User: The target is the ATP-binding domain of human DDX3X, an ATP-dependent RNA helicase.

Target sequence: IPIIKEKRDLMACAQTGSGKTAAFLLPILSQIYSDGPGEALRAMKENGRYGRRKQYPISLVLAPTRELAVQIYEEARKFSYRSRVRPCVVYGGADIGQQIRDLERGCHLLVATPGRLVDMMERGKIGLDFCKYLVLDEADRMLDMGFEPQIRRIVEQDTMPPKGVRHTMMFSATFPKEIQMLARDFLDEYIFL

Starting minibinder, 63 residues: ESFTEEERKEILEIAEFILKFLNKNFGIKRTPIQKEFAIDVARYIVKENEEKKKDIVDFLKKH

Predicted starting complex, target first:
Amino acid sequence: IPIIKEKRDLMACAQTGSGKTAAFLLPILSQIYSDGPGEALRAMKENGRYGRRKQYPISLVLAPTRELAVQIYEEARKFSYRSRVRPCVVYGGADIGQQIRDLERGCHLLVATPGRLVDMMERGKIGLDFCKYLVLDEADRMLDMGFEPQIRRIVEQDTMPPKGVRHTMMFSATFPKEIQMLARDFLDEYIFL
Amino acid sequence: ESFTEEERKEILEIAEFILKFLNKNFGIKRTPIQKEFAIDVARYIVKENEEKKKDIVDFLKKH
Repeated sequence: IPIIKEKRDLMACAQTGSGKTAAFLLPILSQIYSDGPGEALRAMKENGRYGRRKQYPISLVLAPTRELAVQIYEEARKFSYRSRVRPCVVYGGADIGQQIRDLERGCHLLVATPGRLVDMMERGKIGLDFCKYLVLDEADRMLDMGFEPQIRRIVEQDTMPPKGVRHTMMFSATFPKEIQMLARDFLDEYIFL
Repeated sequence: ESFTEEERKEILEIAEFILKFLNKNFGIKRTPIQKEFAIDVARYIVKENEEKKKDIVDFLKKH
């Protein structure tokens, strides 16, 4: 079986567990570790029109719940322990001010629930212009919770690089038609794990 | 920072699984920087509780 070359997108059927989280964090953190923030850093230095503290993460992980977002964030912190990679997390149901202050210290990898991320984008705190890596974790659950409009706004209706330019990984326990359509829309020439 | 001889062997083994997984699925080359990253992550994984460690290692081996 030919080895998948070059930065293919991924669709995975995955059960809950630490292996799934490692599976998407490892490639992302590996690339940030190797390449650094590059153009995102230059954009932050030029950021007079959006405020002087707008963050341009190079990777975004979308998760359905605060609990999962925090768990993913904690793993990212651990895997990036000896690196200069700065993970951040944003989610609803908690004080937005603390999350903004954390972001302002720098953010290369952002873990977010969809609703709070839209809020941060509308406030001019986060730009996705340089987002090279997108992860949708527990995509079926996010759709069940009604997040499809926010997810499409984040991925398709803002400045995020298009599929084929960005690298996208999608994890879902089930593959109903809505998930299949989301995969078609968000992924380019993907492999199925 | 202190690792037993058995843990040191396991670190190298887990790092190899990480590097194979990254190359096979994402085309990420085995550069010195990527080897350093894999070893650093493996050091963390080796110190995890057995259930979590097994879950991660099994996933890397399977894929």

Where does the binder sit?

Model: The site is mostly helical. Target A22, A23, L26, P27, L29 and F79 form a hydrophobic surface, bordered by S18 and G19, by S30, Q31, Y33 and S34, and by the charged E75, K78 and R82. The binder meets it with three helices and their connecting loops. All structures and binding changes here are computed predictions, not laboratory measurements. Each round edits the baseline, meaning the best design so far.

User: What does D55E do?

Model: Predicted binding is essentially unchanged. In the binder's third helix, D55 hydrogen-bonds to the backbone of target G19. The longer glutamate bonds to the backbone of S18 instead and lies against G17 and S18. One backbone bond apparently substitutes for the other, and the starting design remains the baseline.

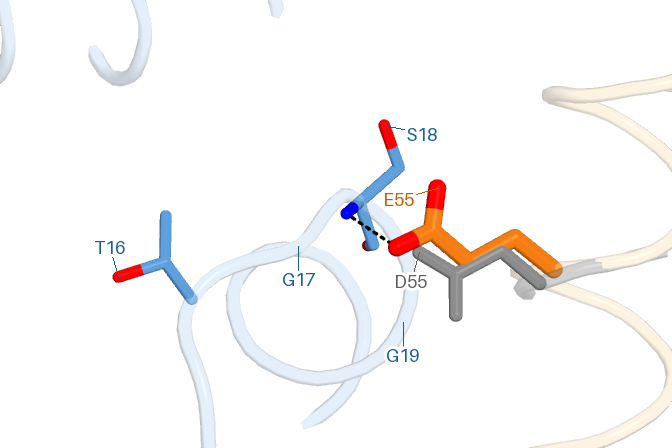
D55E beside target T16, G17, S18 and G19, with the old side chain gray, the new one orange and target residues blue. Dashes in these pictures mark polar contacts in a single prediction; the description keeps to bonds found in a majority of the models.

User: And I28K?

Model: Predicted binding is far weaker, so the edit is dropped. I28, in the loop after the binder's first helix, rests against target P27 and Q31. Lysine finds no lasting partner, and binder Q34 also loses its hydrogen bonds to target S30. A flexible, charged side chain probably cannot seat this loop against the proline ring, and the disturbance seems to spread to the second helix.

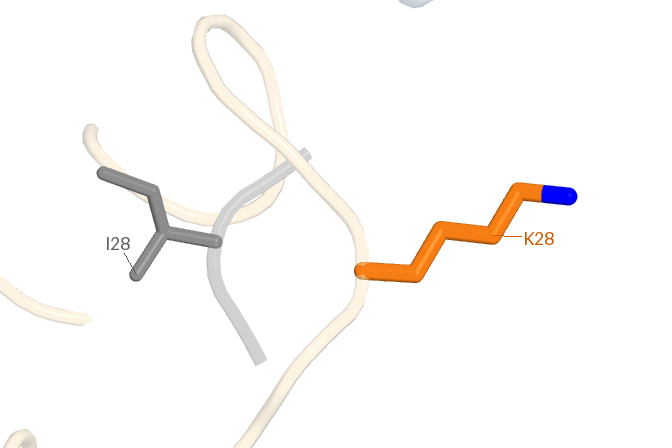
I28K, with the old binder overlaid on the new pose and no target residue near enough to draw.

User: How does I33E fare?

Model: It comes out level in the prediction and is not kept. I33, in the binder's second helix, lies against target Y33 and S34, which glutamate only grazes. This contact at the edge of the site appears dispensable when the other residues are left alone.

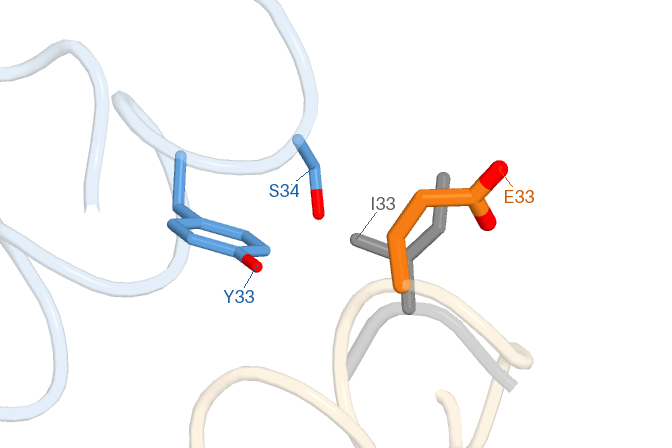
I33E beside target Y33 and S34.

User: What about R43K/D55E?

Model: The pair leaves predicted binding about where it is. Binder R43, in the second helix, puts a positive charge near target R82; lysine touches that arginine but is still positive. Binder E55 again trades the backbone bond with target G19 for one with S18. Both edits preserve charge, which may explain the indifference. Neither is carried forward.

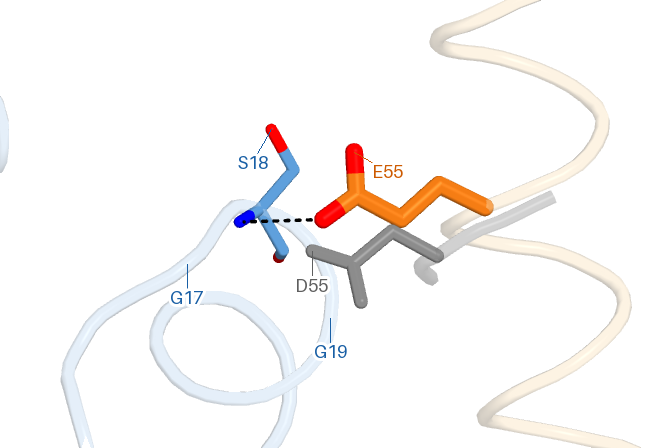
D55E, from R43K/D55E, with target G17, S18 and G19.

User: What happens with I33E/F37L?

Model: This design comes out behind in the prediction, and the baseline stays. Binder F37, in the second helix, spans target L26, L29, S30 and Y33. Leucine here reaches only S30 and Y33, while binder E33 just brushes target Y33. The helix seems to lose hydrophobic coverage. I33E alone is tolerated, so the cause could be either F37L or the combination.

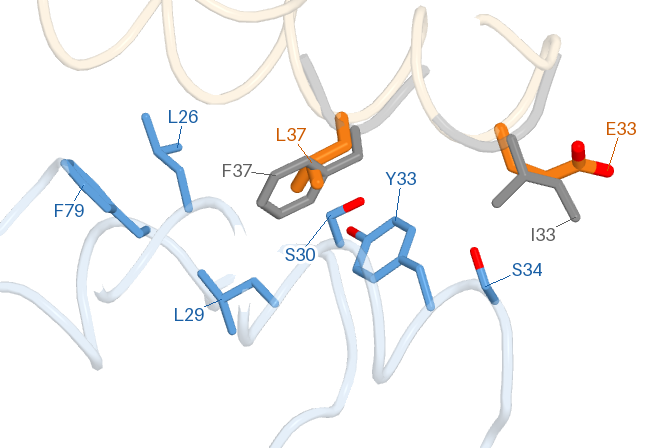
I33E/F37L with target L26, L29, S30, Y33, S34 and F79.

User: And D55Q?

Model: There is no real change in predicted binding, and it is not adopted. Glutamine touches and hydrogen-bonds to target S18, replacing aspartate's bond to the G19 backbone. Since a neutral amide does about as well as either acid, binder position 55 does not appear to need a negative charge.

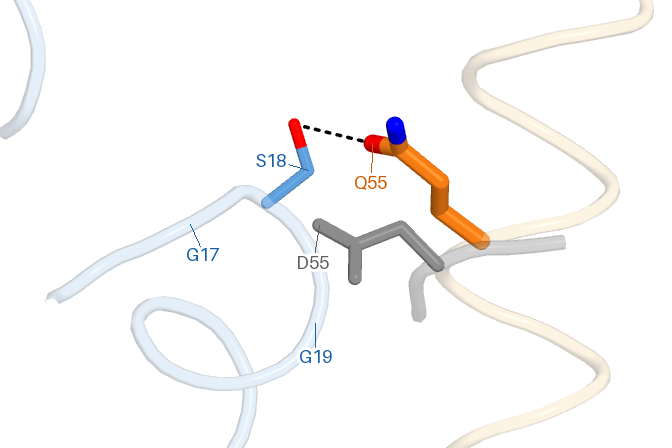
D55Q near target G17, S18 and G19.

User: What does F37L do alone?

Model: It ties with the baseline in the prediction, so F37 stays. Leucine gives up target L26 but still reaches L29, S30 and Y33. The setback with I33E/F37L therefore belongs to the combination. Binder positions 33 and 37 are a helical turn apart, and each may compensate when the other is trimmed or made polar.

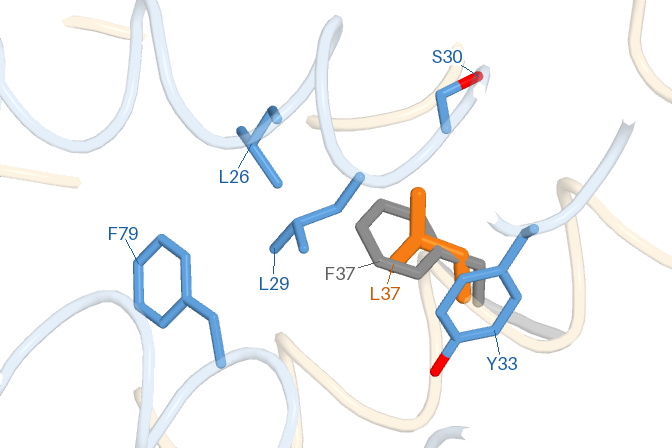
F37L among target L26, L29, S30, Y33 and F79.

User: How about Y44M?

Model: Predicted binding is slightly stronger, and Y44M enters the baseline. In the binder's second helix, tyrosine hydrogen-bonds to target K78 and leans on K78 and F79. Methionine makes only light contact with K78 and Y81. A slimmer, flexible side chain may fit more easily here, but the contacts do not explain the small gain.

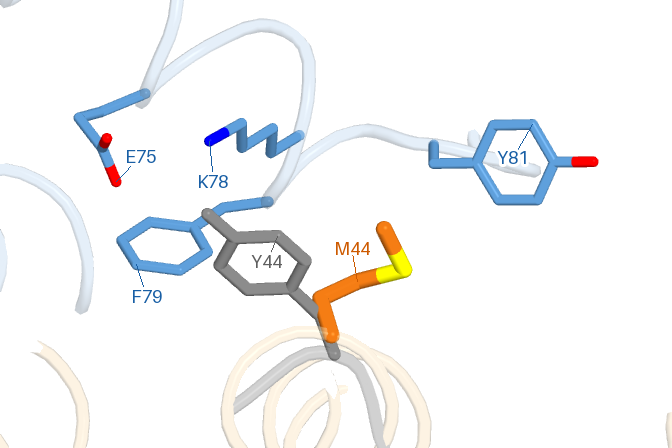
Y44M with target E75, K78, F79 and Y81.

User: What does I56S do to that baseline?

Model: It weakens predicted binding and is discarded. I56, in the binder's third helix, sits against target S18, whereas serine holds no stable contact. The salt bridge from binder K52 to target E75 also disappears. Serine is plausibly too small to support this helix against the target.

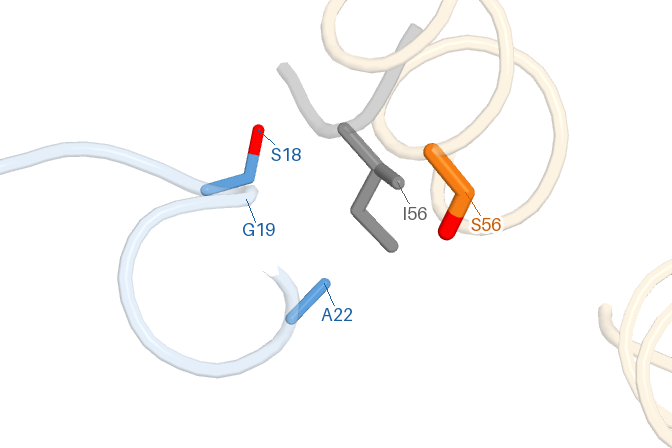
I56S near target S18, G19 and A22.

User: And F37L, now with M44 present?

Model: Again the prediction shows little difference, and F37 is retained. Leucine keeps target L29, S30 and Y33 and loses L26, as before. An aromatic ring seems optional here, at least while binder I33 is present.

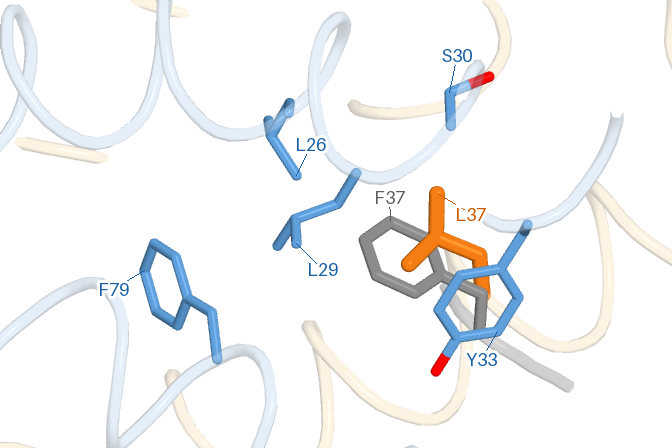
F37L in the M44 design, with target L26, L29, S30, Y33 and F79.

User: What comes of I28S/D55T?

Model: It falls far behind in the prediction, and neither edit is kept. In the baseline, binder I28 touches target P27 and Q31, and binder D55 touches target S18. The edited binder cannot be placed reliably, so its contacts are unknown. Losing I28 is the likelier cause, given I28K and the tolerance at position 55, but this round does not separate the edits.

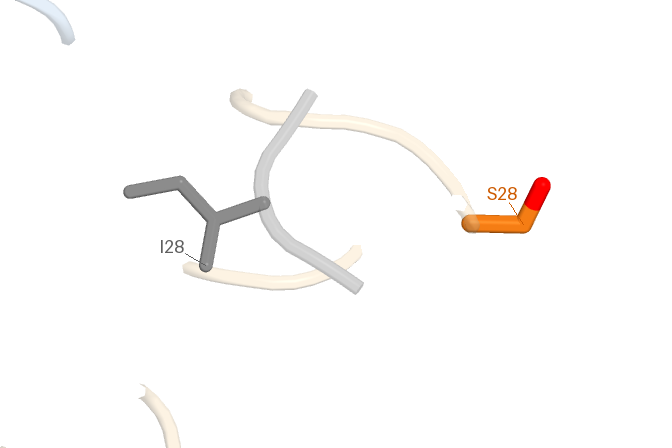
I28S, from I28S/D55T, with the old binder overlaid on the new pose and no target residue near enough to draw.

User: What about N25Y/F26V?

Model: Predicted binding is weaker, leaving the baseline as it is. Both positions lie in the binder's first helix. N25 has no consistent partner, and tyrosine only skims target K7 and L193. F26 reaches target P27, H167 and M169, of which valine retains just P27. Binder I28 also slips off P27. The smaller side chain at 26 may be responsible, though neither edit is tested alone.

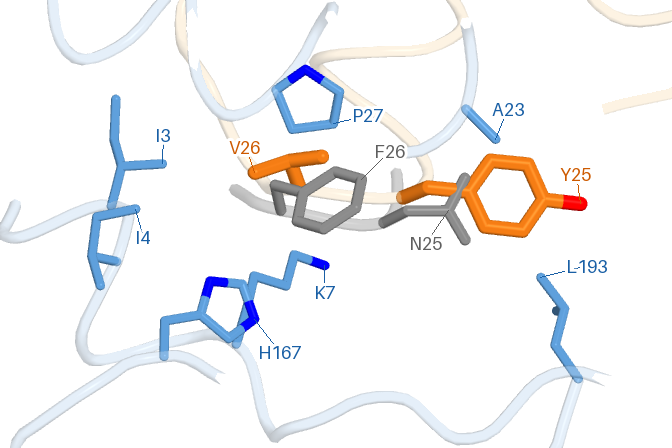
N25Y/F26V with target residues including K7, P27, H167 and L193.

User: How does I56H do?

Model: It is roughly even with the baseline in the prediction and is not taken up. Where isoleucine touches target S18, histidine hydrogen-bonds to E75 and lies against F79. Taken with I56S, this suggests that binder position 56 needs enough size to reach the target but can accept some polarity.

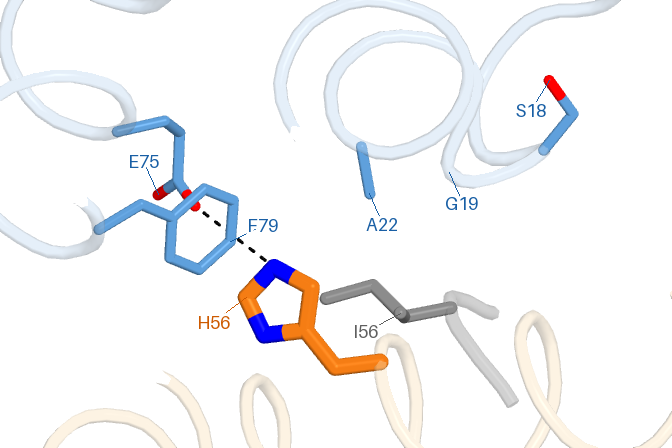
I56H with target S18, G19, A22, E75 and F79.

User: And V41I/K52R?

Model: Predicted binding hardly moves, so both edits are left out. In the binder's second helix, isoleucine covers target L26 and F79 just as valine does. In the third, arginine preserves lysine's salt bridge to target E75 and its proximity to the like-charged K78, while losing contact with S18. These conservative replacements seem to do much the same jobs.

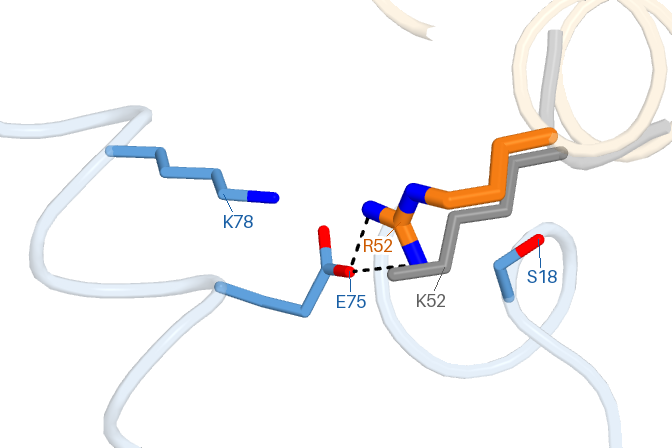
K52R, from V41I/K52R, with target S18, E75 and K78.

User: What happens with N23E/F59M?

Model: The pair comes out ahead in the prediction, and both edits join Y44M in the baseline. F59, in the binder's third helix, contacts target G19 and A23; methionine keeps those and adds A22. Its flexible chain may follow this surface of small residues better than a rigid ring. Binder position 23, in the first helix, has no persistent target contact before or after. Its new charge could still matter indirectly, so neither edit earns the credit alone.

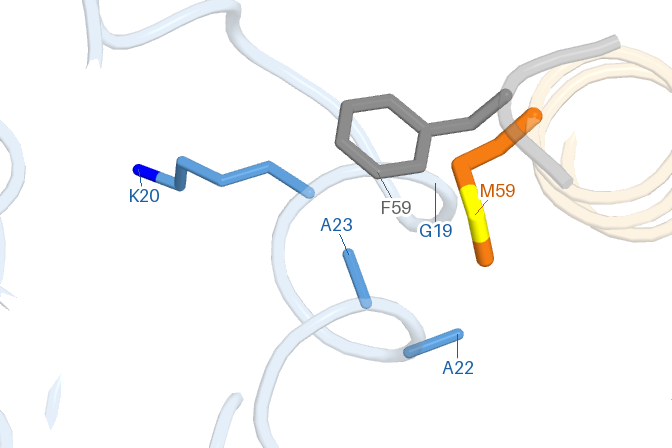
F59M, from N23E/F59M, with target G19, K20, A22 and A23.

User: How about E48D?

Model: Predicted binding is stronger, and the edit is kept. This residue sits in the loop between the binder's second and third helices. Both glutamate and aspartate touch target K78 and form a salt bridge with it, while lying near the negative E75. The shorter side chain might position its charge better, but the unchanged contacts leave the gain unexplained.

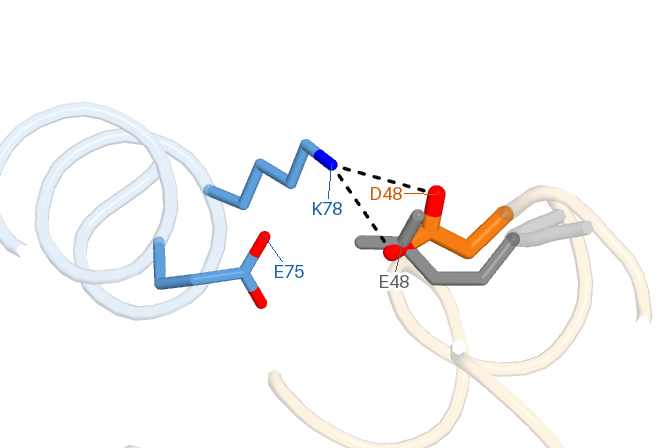
E48D beside target E75 and K78.

User: Which design is best overall?

Model: The one carrying N23E/Y44M/E48D/F59M. It comes out far ahead of the start in the prediction, with a confidently modelled interface.

Its sequence: ESFTEEERKEILEIAEFILKFLEKNFGIKRTPIQKEFAIDVARMIVKDNEEKKKDIVDMLKKH

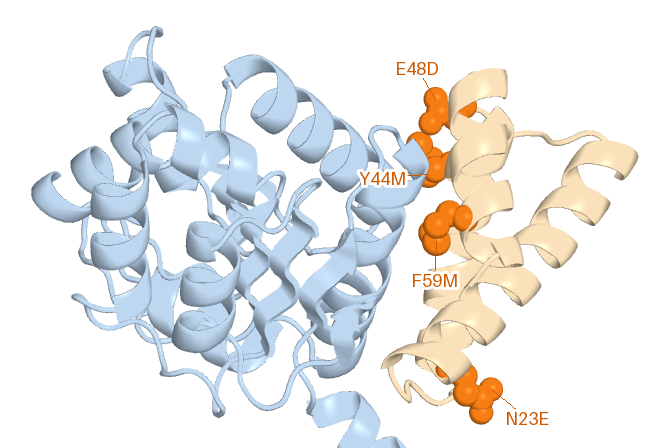
The whole final complex, with the target pale blue, the binder pale orange and side chains that differ from the start as orange spheres.

User: What does this target want from a binder?

Model: The predictions favor a hydrophobic center, with binder F21, L22, F26, I28, F37, V41 and I45 covering target A23, L26, P27, L29 and F79. Isoleucine at 28 looks especially important. Position 37 accepts phenylalanine or leucine, and 41 appears to accept valine or isoleucine. Alongside, binder Q34 and D40 hydrogen-bond to target S30 and Y33, respectively.

Near target E75 and K78, they favor aspartate at binder position 48 and, slightly, methionine at 44, while a positive side chain at 52 pairs with E75. Position 55 tolerates aspartate, glutamate or glutamine, and 56 suits something as large as isoleucine or histidine. Methionine at 59 is favored together with glutamate at 23.

The predictions argue against lysine at 28, serine at 56, and the pairs I28S/D55T and N25Y/F26V. They also disfavor I33E/F37L: edits tolerated separately can weaken predicted binding when they thin the same patch together.